Researcher: The target is thiamine-phosphate pyrophosphorylase from Stappiaceae: MHPRLYLVTPPTFDLDEFEGQLKQALEGGDIASLLISMPDANEGELQAAAKRLVPLAQANEVAVLIENNTQIMGRSGADGLHVSGTDKDLEDVMQSFPEDRIIGHAGVKTRHDAMVIASMGVDYMFFGLLSLKQEEEPHRKSLDYGSWWSEVFETPCVVLAGTSVSSVDTVAQTGAEFVAVREAVWNHPEGPKAAVEQANAILSTHTLAEVED

The starting nanobody, numbered sequentially along its chain, is: QVQLVETGGGLVQPGGSLRLSCAASGFTFSDYAMGWARQVPGKGLEWVSYISMSGSAYYQSSVKGRFTISRDNAKSTVYLQMNSLKPEDTAVYYCARYKGTGFLLGSPRGFAYWGQGTQVTVSS

Predicted structure:
């Protein structure tokens, strides 16, 4: 098996224009997941985006994750929740979280905290700093955590790539099961379809280690 | 209420074949990816095979070429054809429904609901 793409929405976007960009990305090949991450959106804006983007992605077998908002995850029929923030925030969500939905966690600051979060039973860990200005290369801490996590734990991880599609190769070398892309796809000079095609061509050259006892 | 019921296990000699079936109810079967995992006595849960909603099949390396997963959406049933069975294939086999649309491919963590399991024993 090779690593798979995990798309992240821009933090702000025009919904009509972005829906067109997402359709083009979906034509580019295999995508495992879409994270709707709109940290400055009000509930109405997030709800409107989820209403249109969730069914579009799901029709292409792409799992959709909503960042933090459990009510909109439920109302939109999204596949799961991406919880950023503290282990307290995650604990609060998990007390009543549906067993048939995906739950992931981002924002750990230490390896100890990552181990604590993993012991709570999350479905994936996310290493990447979505709030920071992205550079062509992936953030070094994200790569270090991804490499460490992939060697030690069976829980899958996602590592955020840089703004260049070529940075997908650097992330794939960590052994992470998923490579997250945002600017590398949405700002690609040849458009989102070509970006996804190129990213998947890179990923196809890598082989994930199989899970063993 | 989601229900998964495995059948077709049993005792078989090395080199033999078995076909496992999993009857699903309580959900729209065609909307979900399905799969098989197994538990060898004294070991953890091991992913075996996965089939997407569109019928794309994936296998653990130790069973690839010997096992075939398939689905029949009209019967709400997933199958695992197991050929050239080896003693190391001895396990309880579980059918499972995936969380979402295959996001956690190749991991037992991707399965949400499990059946009761069916015993497969490969012994002379």
């Amino acid at each position: 098996m090779h690593p798979r793409l995990y798309l992240v929405t821009p933090p702000t976007f025009d919904l009509d224009e972005f829906e067109g960009q997402l359709k083009q990305a979906l034509e580019g090949g295999d995508i495992a997941s879409l994270l709707i991450s709109m940290p400055d959106a009000n509930e109405g804006e997030l709800q409107a985006a989820a209403k249109r983007l969730v069914p579009l992605a799901q029709a292409n077998e792409v799992a959709v994750l909503i960042e933090n908002n459990t009510q909109i995850m439920g109302r939109s029929g999204a596949d799961g929740l991406h919880v950023s923030g503290t282990d307290k925030d995650l604990e609060d969500v998990m007390q009543s979280f549906p067993e048939d939905r995906i739950i992931g966690h981002a924002g750990v600051k230490t390896r100890h905290d990552a181990m604590v979060i993993a012991s709570m039973g999350v479905d994936y860990m996310f290493f990447g700093l979505l709030s920071l200005k992205q550079e062509e290369e992936p953030h070094r801490k994200s790569l270090d955590y991804g490499s460490w996590w992939s060697e030690v734990f069976e829980t899958p991880c996602v590592v955020l790539a840089g703004t260049s599609v070529s940075s997908v190769d650097t992330v794939a070398q960590t052994g992470a099961e998923f490579v997250a892309v945002r600017e590398a796809v949405w700002n690609h000079p040849e458009g989102p379809k070509a970006a996804v095609e190129q990213a998947n061509a890179i990923l196809s050259t890598h082989t994930l280690a199989e899970v063993e006892d | 209420q989601v229900q998964l019921v495995e059948t077709g296990g049993g005792l078989v000699q090395p080199g033999g074949s078995l076909r496992l079936s999993c009857a699903a109810s309580g959900f729209t079967f065609s909307d979900y990816a399905m799969g098989w995992a197994r538990q060898v006595p004294g070991k953890g849960l091991e992913w075996v095979s996965y089939i997407s909603m569109s019928g794309s099949a994936y296998y653990q390396s130790s069973v690839k070429g010997r096992f075939t997963i398939s689905r029949d959406n009209a019967k709400s049933t997933v199958y695992l054809q197991m050929n050239s069975l080896k003693p190391e294939d001895t396990a309880v086999y579980y059918c499972a429904r995936y969380k979402g649309t295959g996001f956690l491919l190749g991991s037992p963590r991707g399965f949400a609901y499990w059946g009761q399991g069916t015993q497969v024993t490969v012994s002379s």

Modeller: Every structure and outcome here is computed, with effects judged by comparing predicted interfaces rather than by measurement.

Researcher: The binder's Gly100, in CDR3, only grazes the target's Asp79. Does G100L help or hurt?

Modeller: It is predicted to hurt badly. The variant has no reliable bound position, perhaps because leucine is too bulky here. The starting design remains the running best.

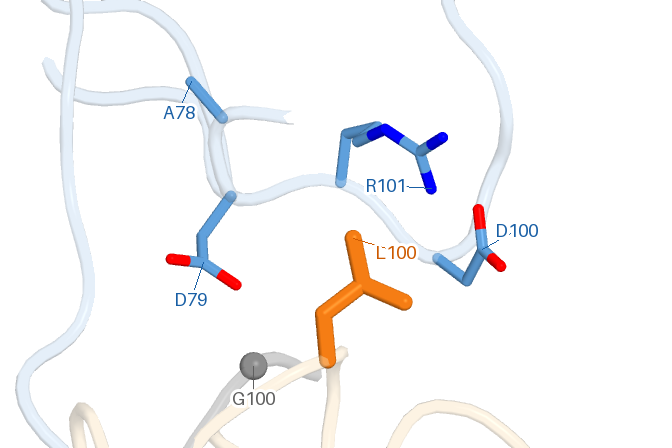
G100L, with the old residue in gray, the new side chain in orange and the target's Ala78, Asp79, Asp100 and Arg101 in blue. In every panel, a dashed line is a polar contact in that particular model; the text follows the consensus of the predictions, so the two can differ.

Researcher: Take S52R in CDR2 with G100S, G106F and S107Y in CDR3. Ser52 and Gly100 brush the target's Glu61 and Asp79 respectively, while Gly106 and Ser107 make no lasting contact. Is this affinity-enhancing, affinity-reducing or affinity-neutral?

Modeller: Affinity-enhancing, as modelled, and all four swaps enter the running best. Arg52 forms salt bridges with the target's Asp30 and Glu61, despite the like charge of its Arg4 nearby. Ser100 rests against target Asp79, Phe106 against target Met1, and Tyr107 against target Pro156, Glu177, Phe178 and Val211. Charge pairing and added aromatic surface could both contribute, but no single swap can take the credit.

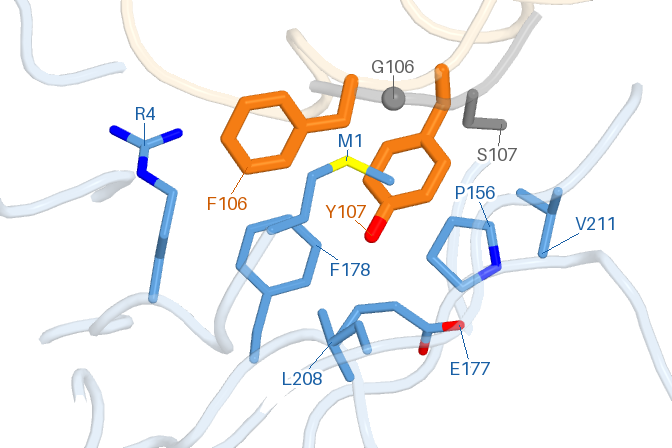
S107Y and G106F, with target residues including Met1, Pro156, Glu177, Phe178 and Val211.

Researcher: In CDR3, Arg109 hydrogen-bonds to the target's Thr155 and Val122 backbone, and lies against its Asp123, Thr155 and Pro156. Would you expect R109P to destabilise the complex?

Modeller: Yes, the prediction is severe destabilisation, with no dependable binding arrangement. Proline restricts the backbone and lacks an amide hydrogen, so it may distort the loop.

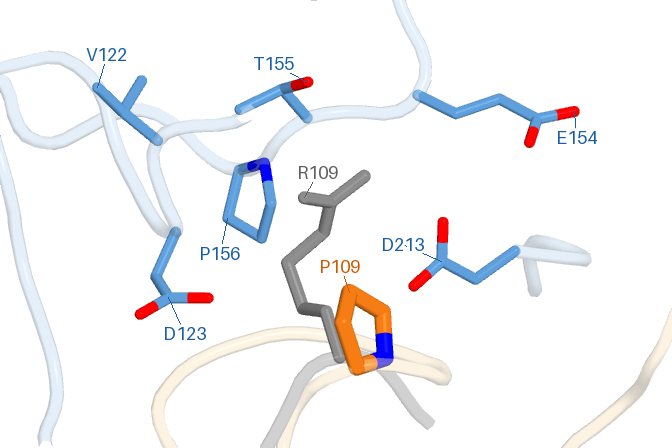
R109P, overlaid on the earlier design's pose, near the target's Val122, Asp123, Thr155 and Pro156.

Researcher: Tyr58 in CDR2 sits against the target's Met1 and hydrogen-bonds to its backbone. Assess whether Y58V damages binding.

Modeller: It does; predicted binding suffers. Valine makes no persistent target contact, probably because it has neither the ring's reach nor a hydroxyl. Tyr58 stays.

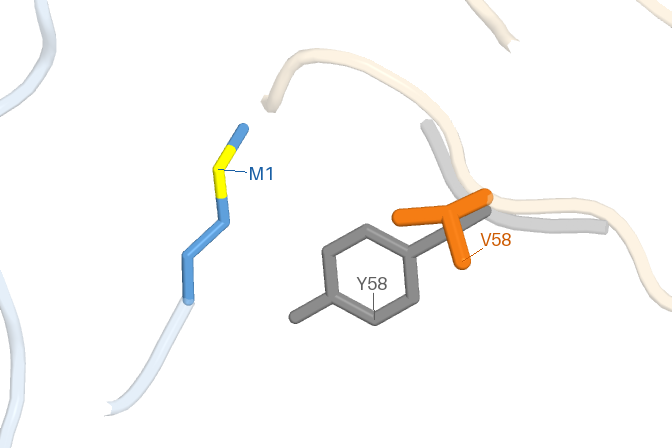
Y58V beside the target's Met1.

Researcher: Pro108 in CDR3 leans on the target's terminal Asp213. Does P108H help or hurt?

Modeller: It hurts greatly in the prediction. The binder cannot be placed with confidence, so there are no new contacts to interpret. Proline's rigidity may hold this stretch in a useful shape.

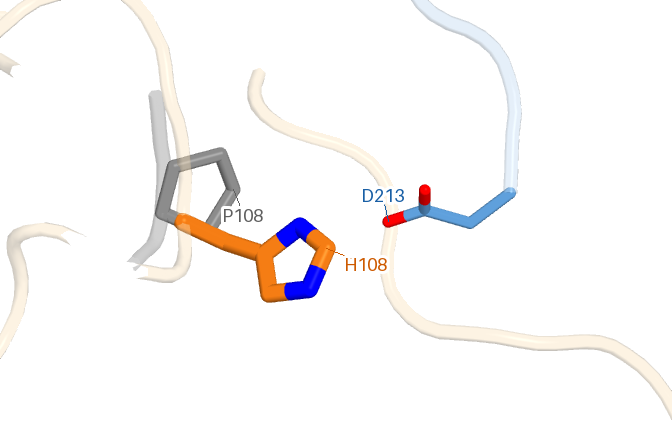
P108H beside the target's Asp213.

Researcher: Consider R52F, M53P, S100D and F106M together. Arg52 pairs with the target's Asp30 and Glu61, and its CDR2 neighbour Met53 meets that glutamate through packing and a backbone hydrogen bond. Ser100 touches target Asp79, and Phe106 target Met1. How would you categorise the effect on affinity?

Modeller: Strongly affinity-reducing, as computed, and no convincing complex emerges. Phe52 cannot form salt bridges, Pro53 cannot donate a backbone hydrogen bond, and the binder's new Asp100 could repel target Asp79. Any of these might matter, but their effects cannot be separated.

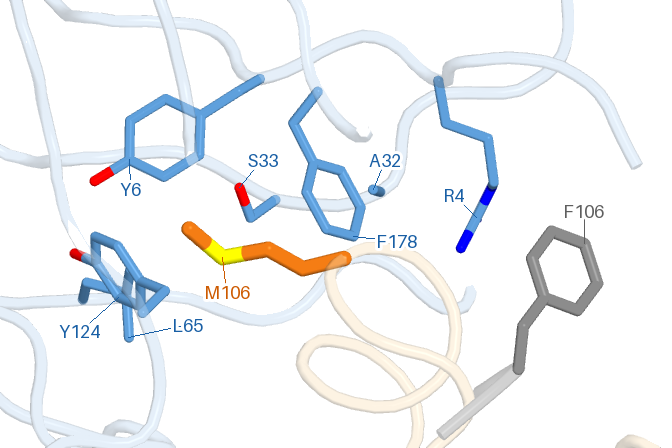
F106M, overlaid on the earlier design's pose, with target residues including Arg4, Tyr6, Tyr124 and Phe178.

Researcher: Lys99 in CDR3 runs along the target's Asp100, Arg101 and Ile102 and forms a salt bridge with its Asp123. Would K99R destabilise the complex?

Modeller: Yes, it is expected to do so sharply, leaving no trustworthy pose. The charge is unchanged, which suggests that arginine's broader tip fits poorly where the slimmer lysine sits.

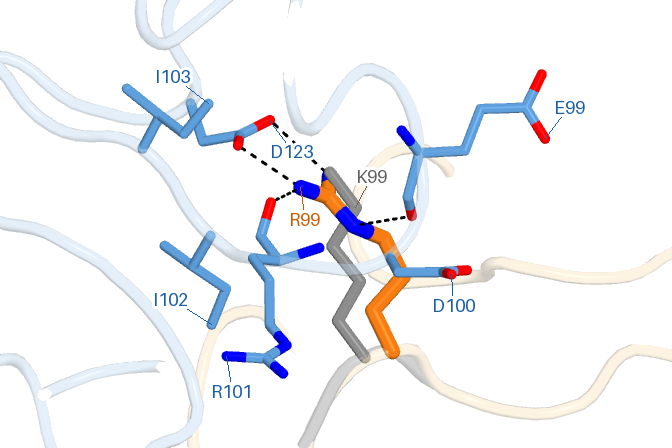
K99R among target residues including Asp100, Arg101, Ile102 and Asp123.

Researcher: Assess whether combining M53Q, S54T, G102P and P108G damages binding. In CDR2, Met53 and Ser54 hydrogen-bond to target Glu61. In CDR3, the Gly102 backbone bonds to target Arg4, and Pro108 touches target Asp213.

Modeller: It does; modelled binding suffers heavily, and the binder's placement becomes uncertain. Stiffening position 102 while loosening 108 could reshape CDR3, although the CDR2 swaps may share the blame. None is kept.

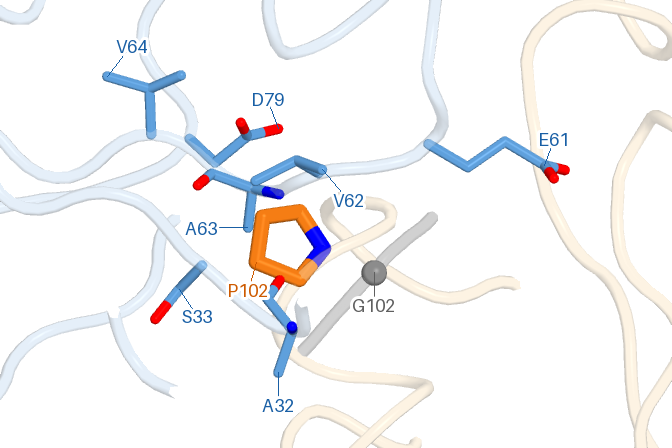
G102P, overlaid on the earlier design's pose, with target residues including Ala32, Ser33, Glu61 and Asp79.

Researcher: The binder's Arg52 bridges the target's Asp30 and Glu61. Does R52N alone help or hurt?

Modeller: It is predicted to hurt a great deal. Asn52 hydrogen-bonds to target Glu61, but the salt bridges disappear, as do the backbone bonds from the binder's Met53 and Ser54 to that glutamate. A long, positive side chain seems to anchor CDR2 on this acidic patch.

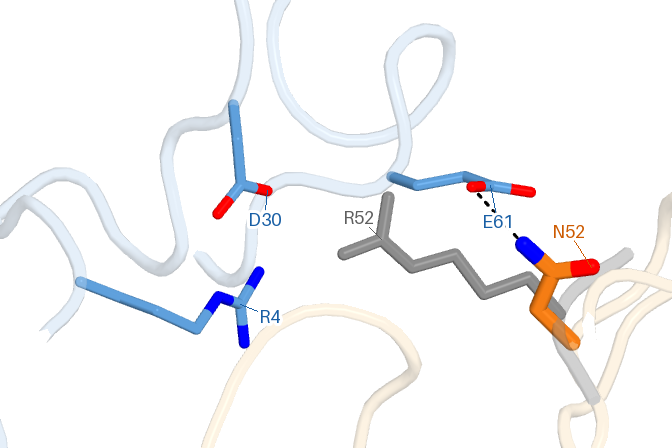
R52N with the target's Arg4, Asp30 and Glu61.

Researcher: Thr101 in CDR3 rests on the target's Glu61. Does T101N enhance affinity, reduce it or leave it alone?

Modeller: It enhances predicted affinity and joins the running best. Yet Asn101 only skims target Glu61, and some contacts vanish, including the binder's Leu45 backbone bond with target Asp213 and Tyr107's contact with target Val211. The contacts don't explain this gain.

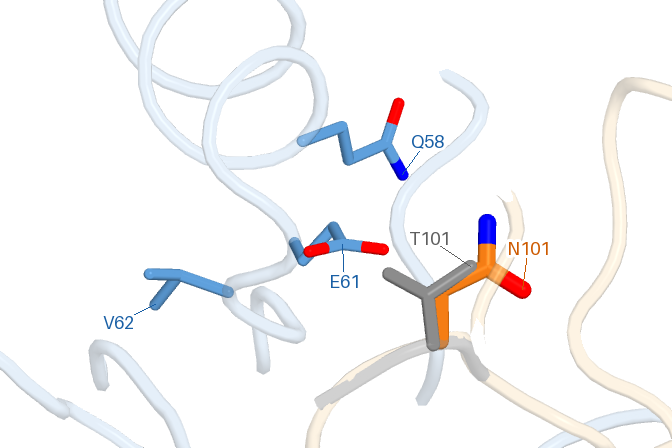
T101N with the target's Gln58, Glu61 and Val62.

Researcher: Would you expect S54Y, S100M, L104F and R109L together to destabilise the complex? Ser54 now just grazes target Glu61, and Ser100 touches target Ala63 and Asp79. Leu104, in CDR3, nestles against target Asp123, Pro156 and Phe178, while Arg109 bonds to target Val122 and Thr155.

Modeller: Yes, the modelled complex is far less stable, with no credible pose. Larger side chains at 54, 100 and 104 may crowd the interface, but no individual cause is isolated.

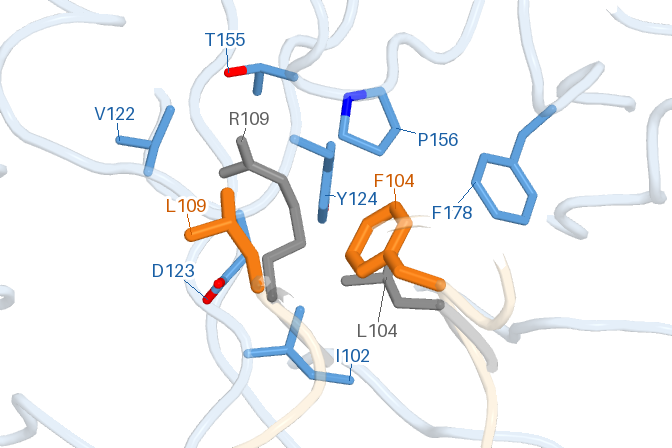
R109L and L104F, with target residues including Val122, Asp123, Pro156 and Phe178.

Researcher: The binder's Asn101 makes only glancing contact with target Glu61. Does N101H damage binding?

Modeller: It does; computed binding falls steeply. His101 reaches the target's Gln58 and Asp79, hydrogen-bonding to the latter. Meanwhile the binder's Lys99, Ser100 and Phe103 lose contact with target Arg101, Ala63 and Ala32 respectively. The ring may gain its contacts by shifting its neighbours out of place.

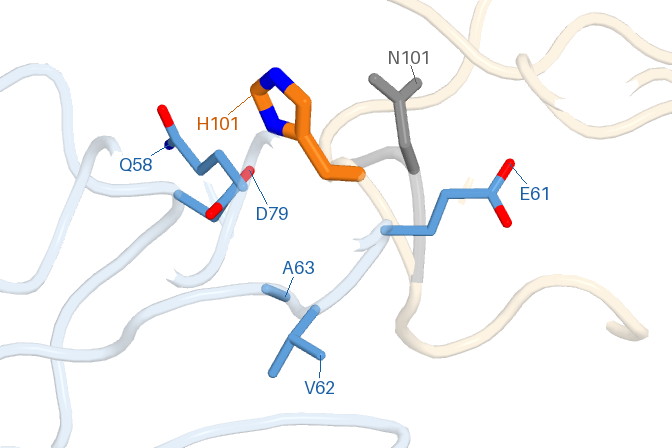
N101H with target residues including Gln58, Glu61, Ala63 and Asp79.

Researcher: The binder's Arg109 still spans the target's Val122, Asp123, Thr155 and Pro156. Does R109K help or hurt?

Modeller: Neither, by the prediction, so arginine stays. Lysine keeps the bond to the target's Val122 backbone and the packing against its Asp123. The lost contacts with target Thr155 and Pro156 appear dispensable.

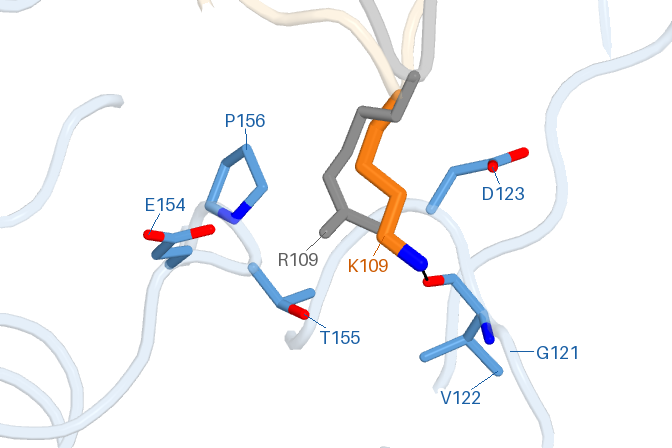
R109K near the target's Val122, Asp123, Thr155 and Pro156.

Researcher: Starting from that same arginine and its contacts, how would you categorise R109S?

Modeller: Affinity-neutral, as modelled, leaving the running best unchanged. Serine touches target Asp123 and hydrogen-bonds to its backbone. Neither length nor charge seems essential here, which supports a backbone explanation for proline's effect.

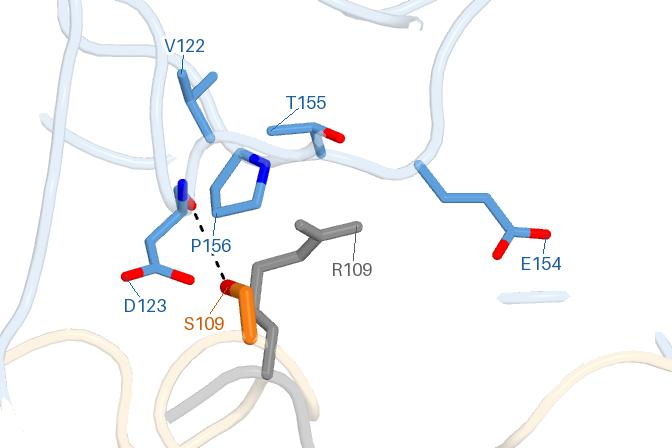
R109S near the target's Val122, Asp123, Thr155 and Pro156.

Researcher: Phe111 in CDR3 has no consistent contact with the target. Would F111M destabilise the complex?

Modeller: No, the complex is predicted to be stabilised, and this variant becomes the running best. Met111 makes no regular target contact either, but the binder's Ser54 regains hydrogen bonds to target Glu61, and its Arg97 forms a salt bridge with target Asp100. The effect is probably indirect, perhaps through how the loops settle.

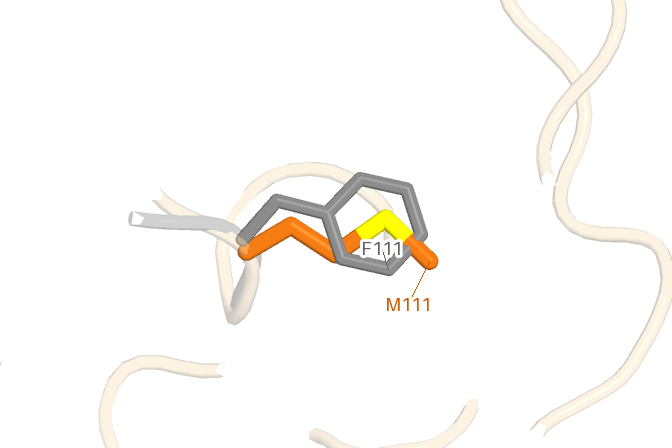
F111M, with no target residue close enough to be drawn.

Researcher: Which design is best overall?

Modeller: The one carrying S52R, G100S, T101N, G106F, S107Y and F111M. It has a confidently modelled interface and is predicted to bind far better than the start: QVQLVETGGGLVQPGGSLRLSCAASGFTFSDYAMGWARQVPGKGLEWVSYIRMSGSAYYQSSVKGRFTISRDNAKSTVYLQMNSLKPEDTAVYYCARYKSNGFLLFYPRGMAYWGQGTQVTVSS

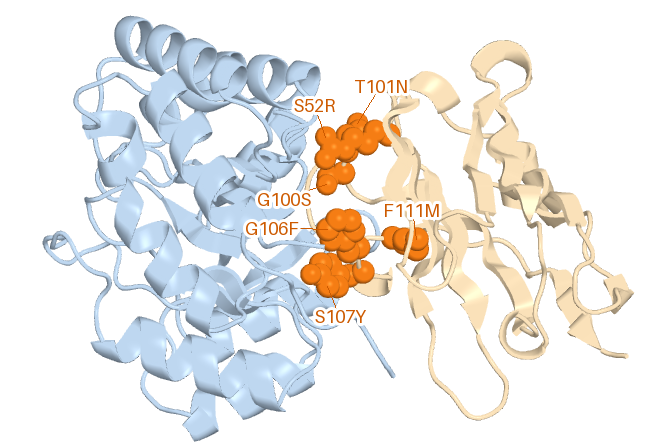
The whole final complex, with the target in pale blue, the binder in pale orange and side chains that differ from the start as orange spheres.

Researcher: What does this target want from a binder?

Modeller: The predictions favor arginine at binder position 52, facing the target's Asp30 and Glu61, with Met53 and Ser54 adding hydrogen bonds. They also favor lysine specifically at 99, paired with target Asp123. The binder's Phe103, Leu104 and Tyr107 together cover a largely hydrophobic surface including target Tyr6, Ile102, Tyr124, Pro156 and Phe178, while Phe106 meets target Met1, though none of those four is tested alone.

Elsewhere on the binder, they favor a small residue such as serine at 100, asparagine at 101, methionine at 111, and keeping Tyr58 and Pro108. Position 109 accepts arginine, lysine or serine, each able to bond to the target's backbone. They argue against bulk at 100, histidine at 101 or 108, proline at 109, and giving up the positive charge at 52.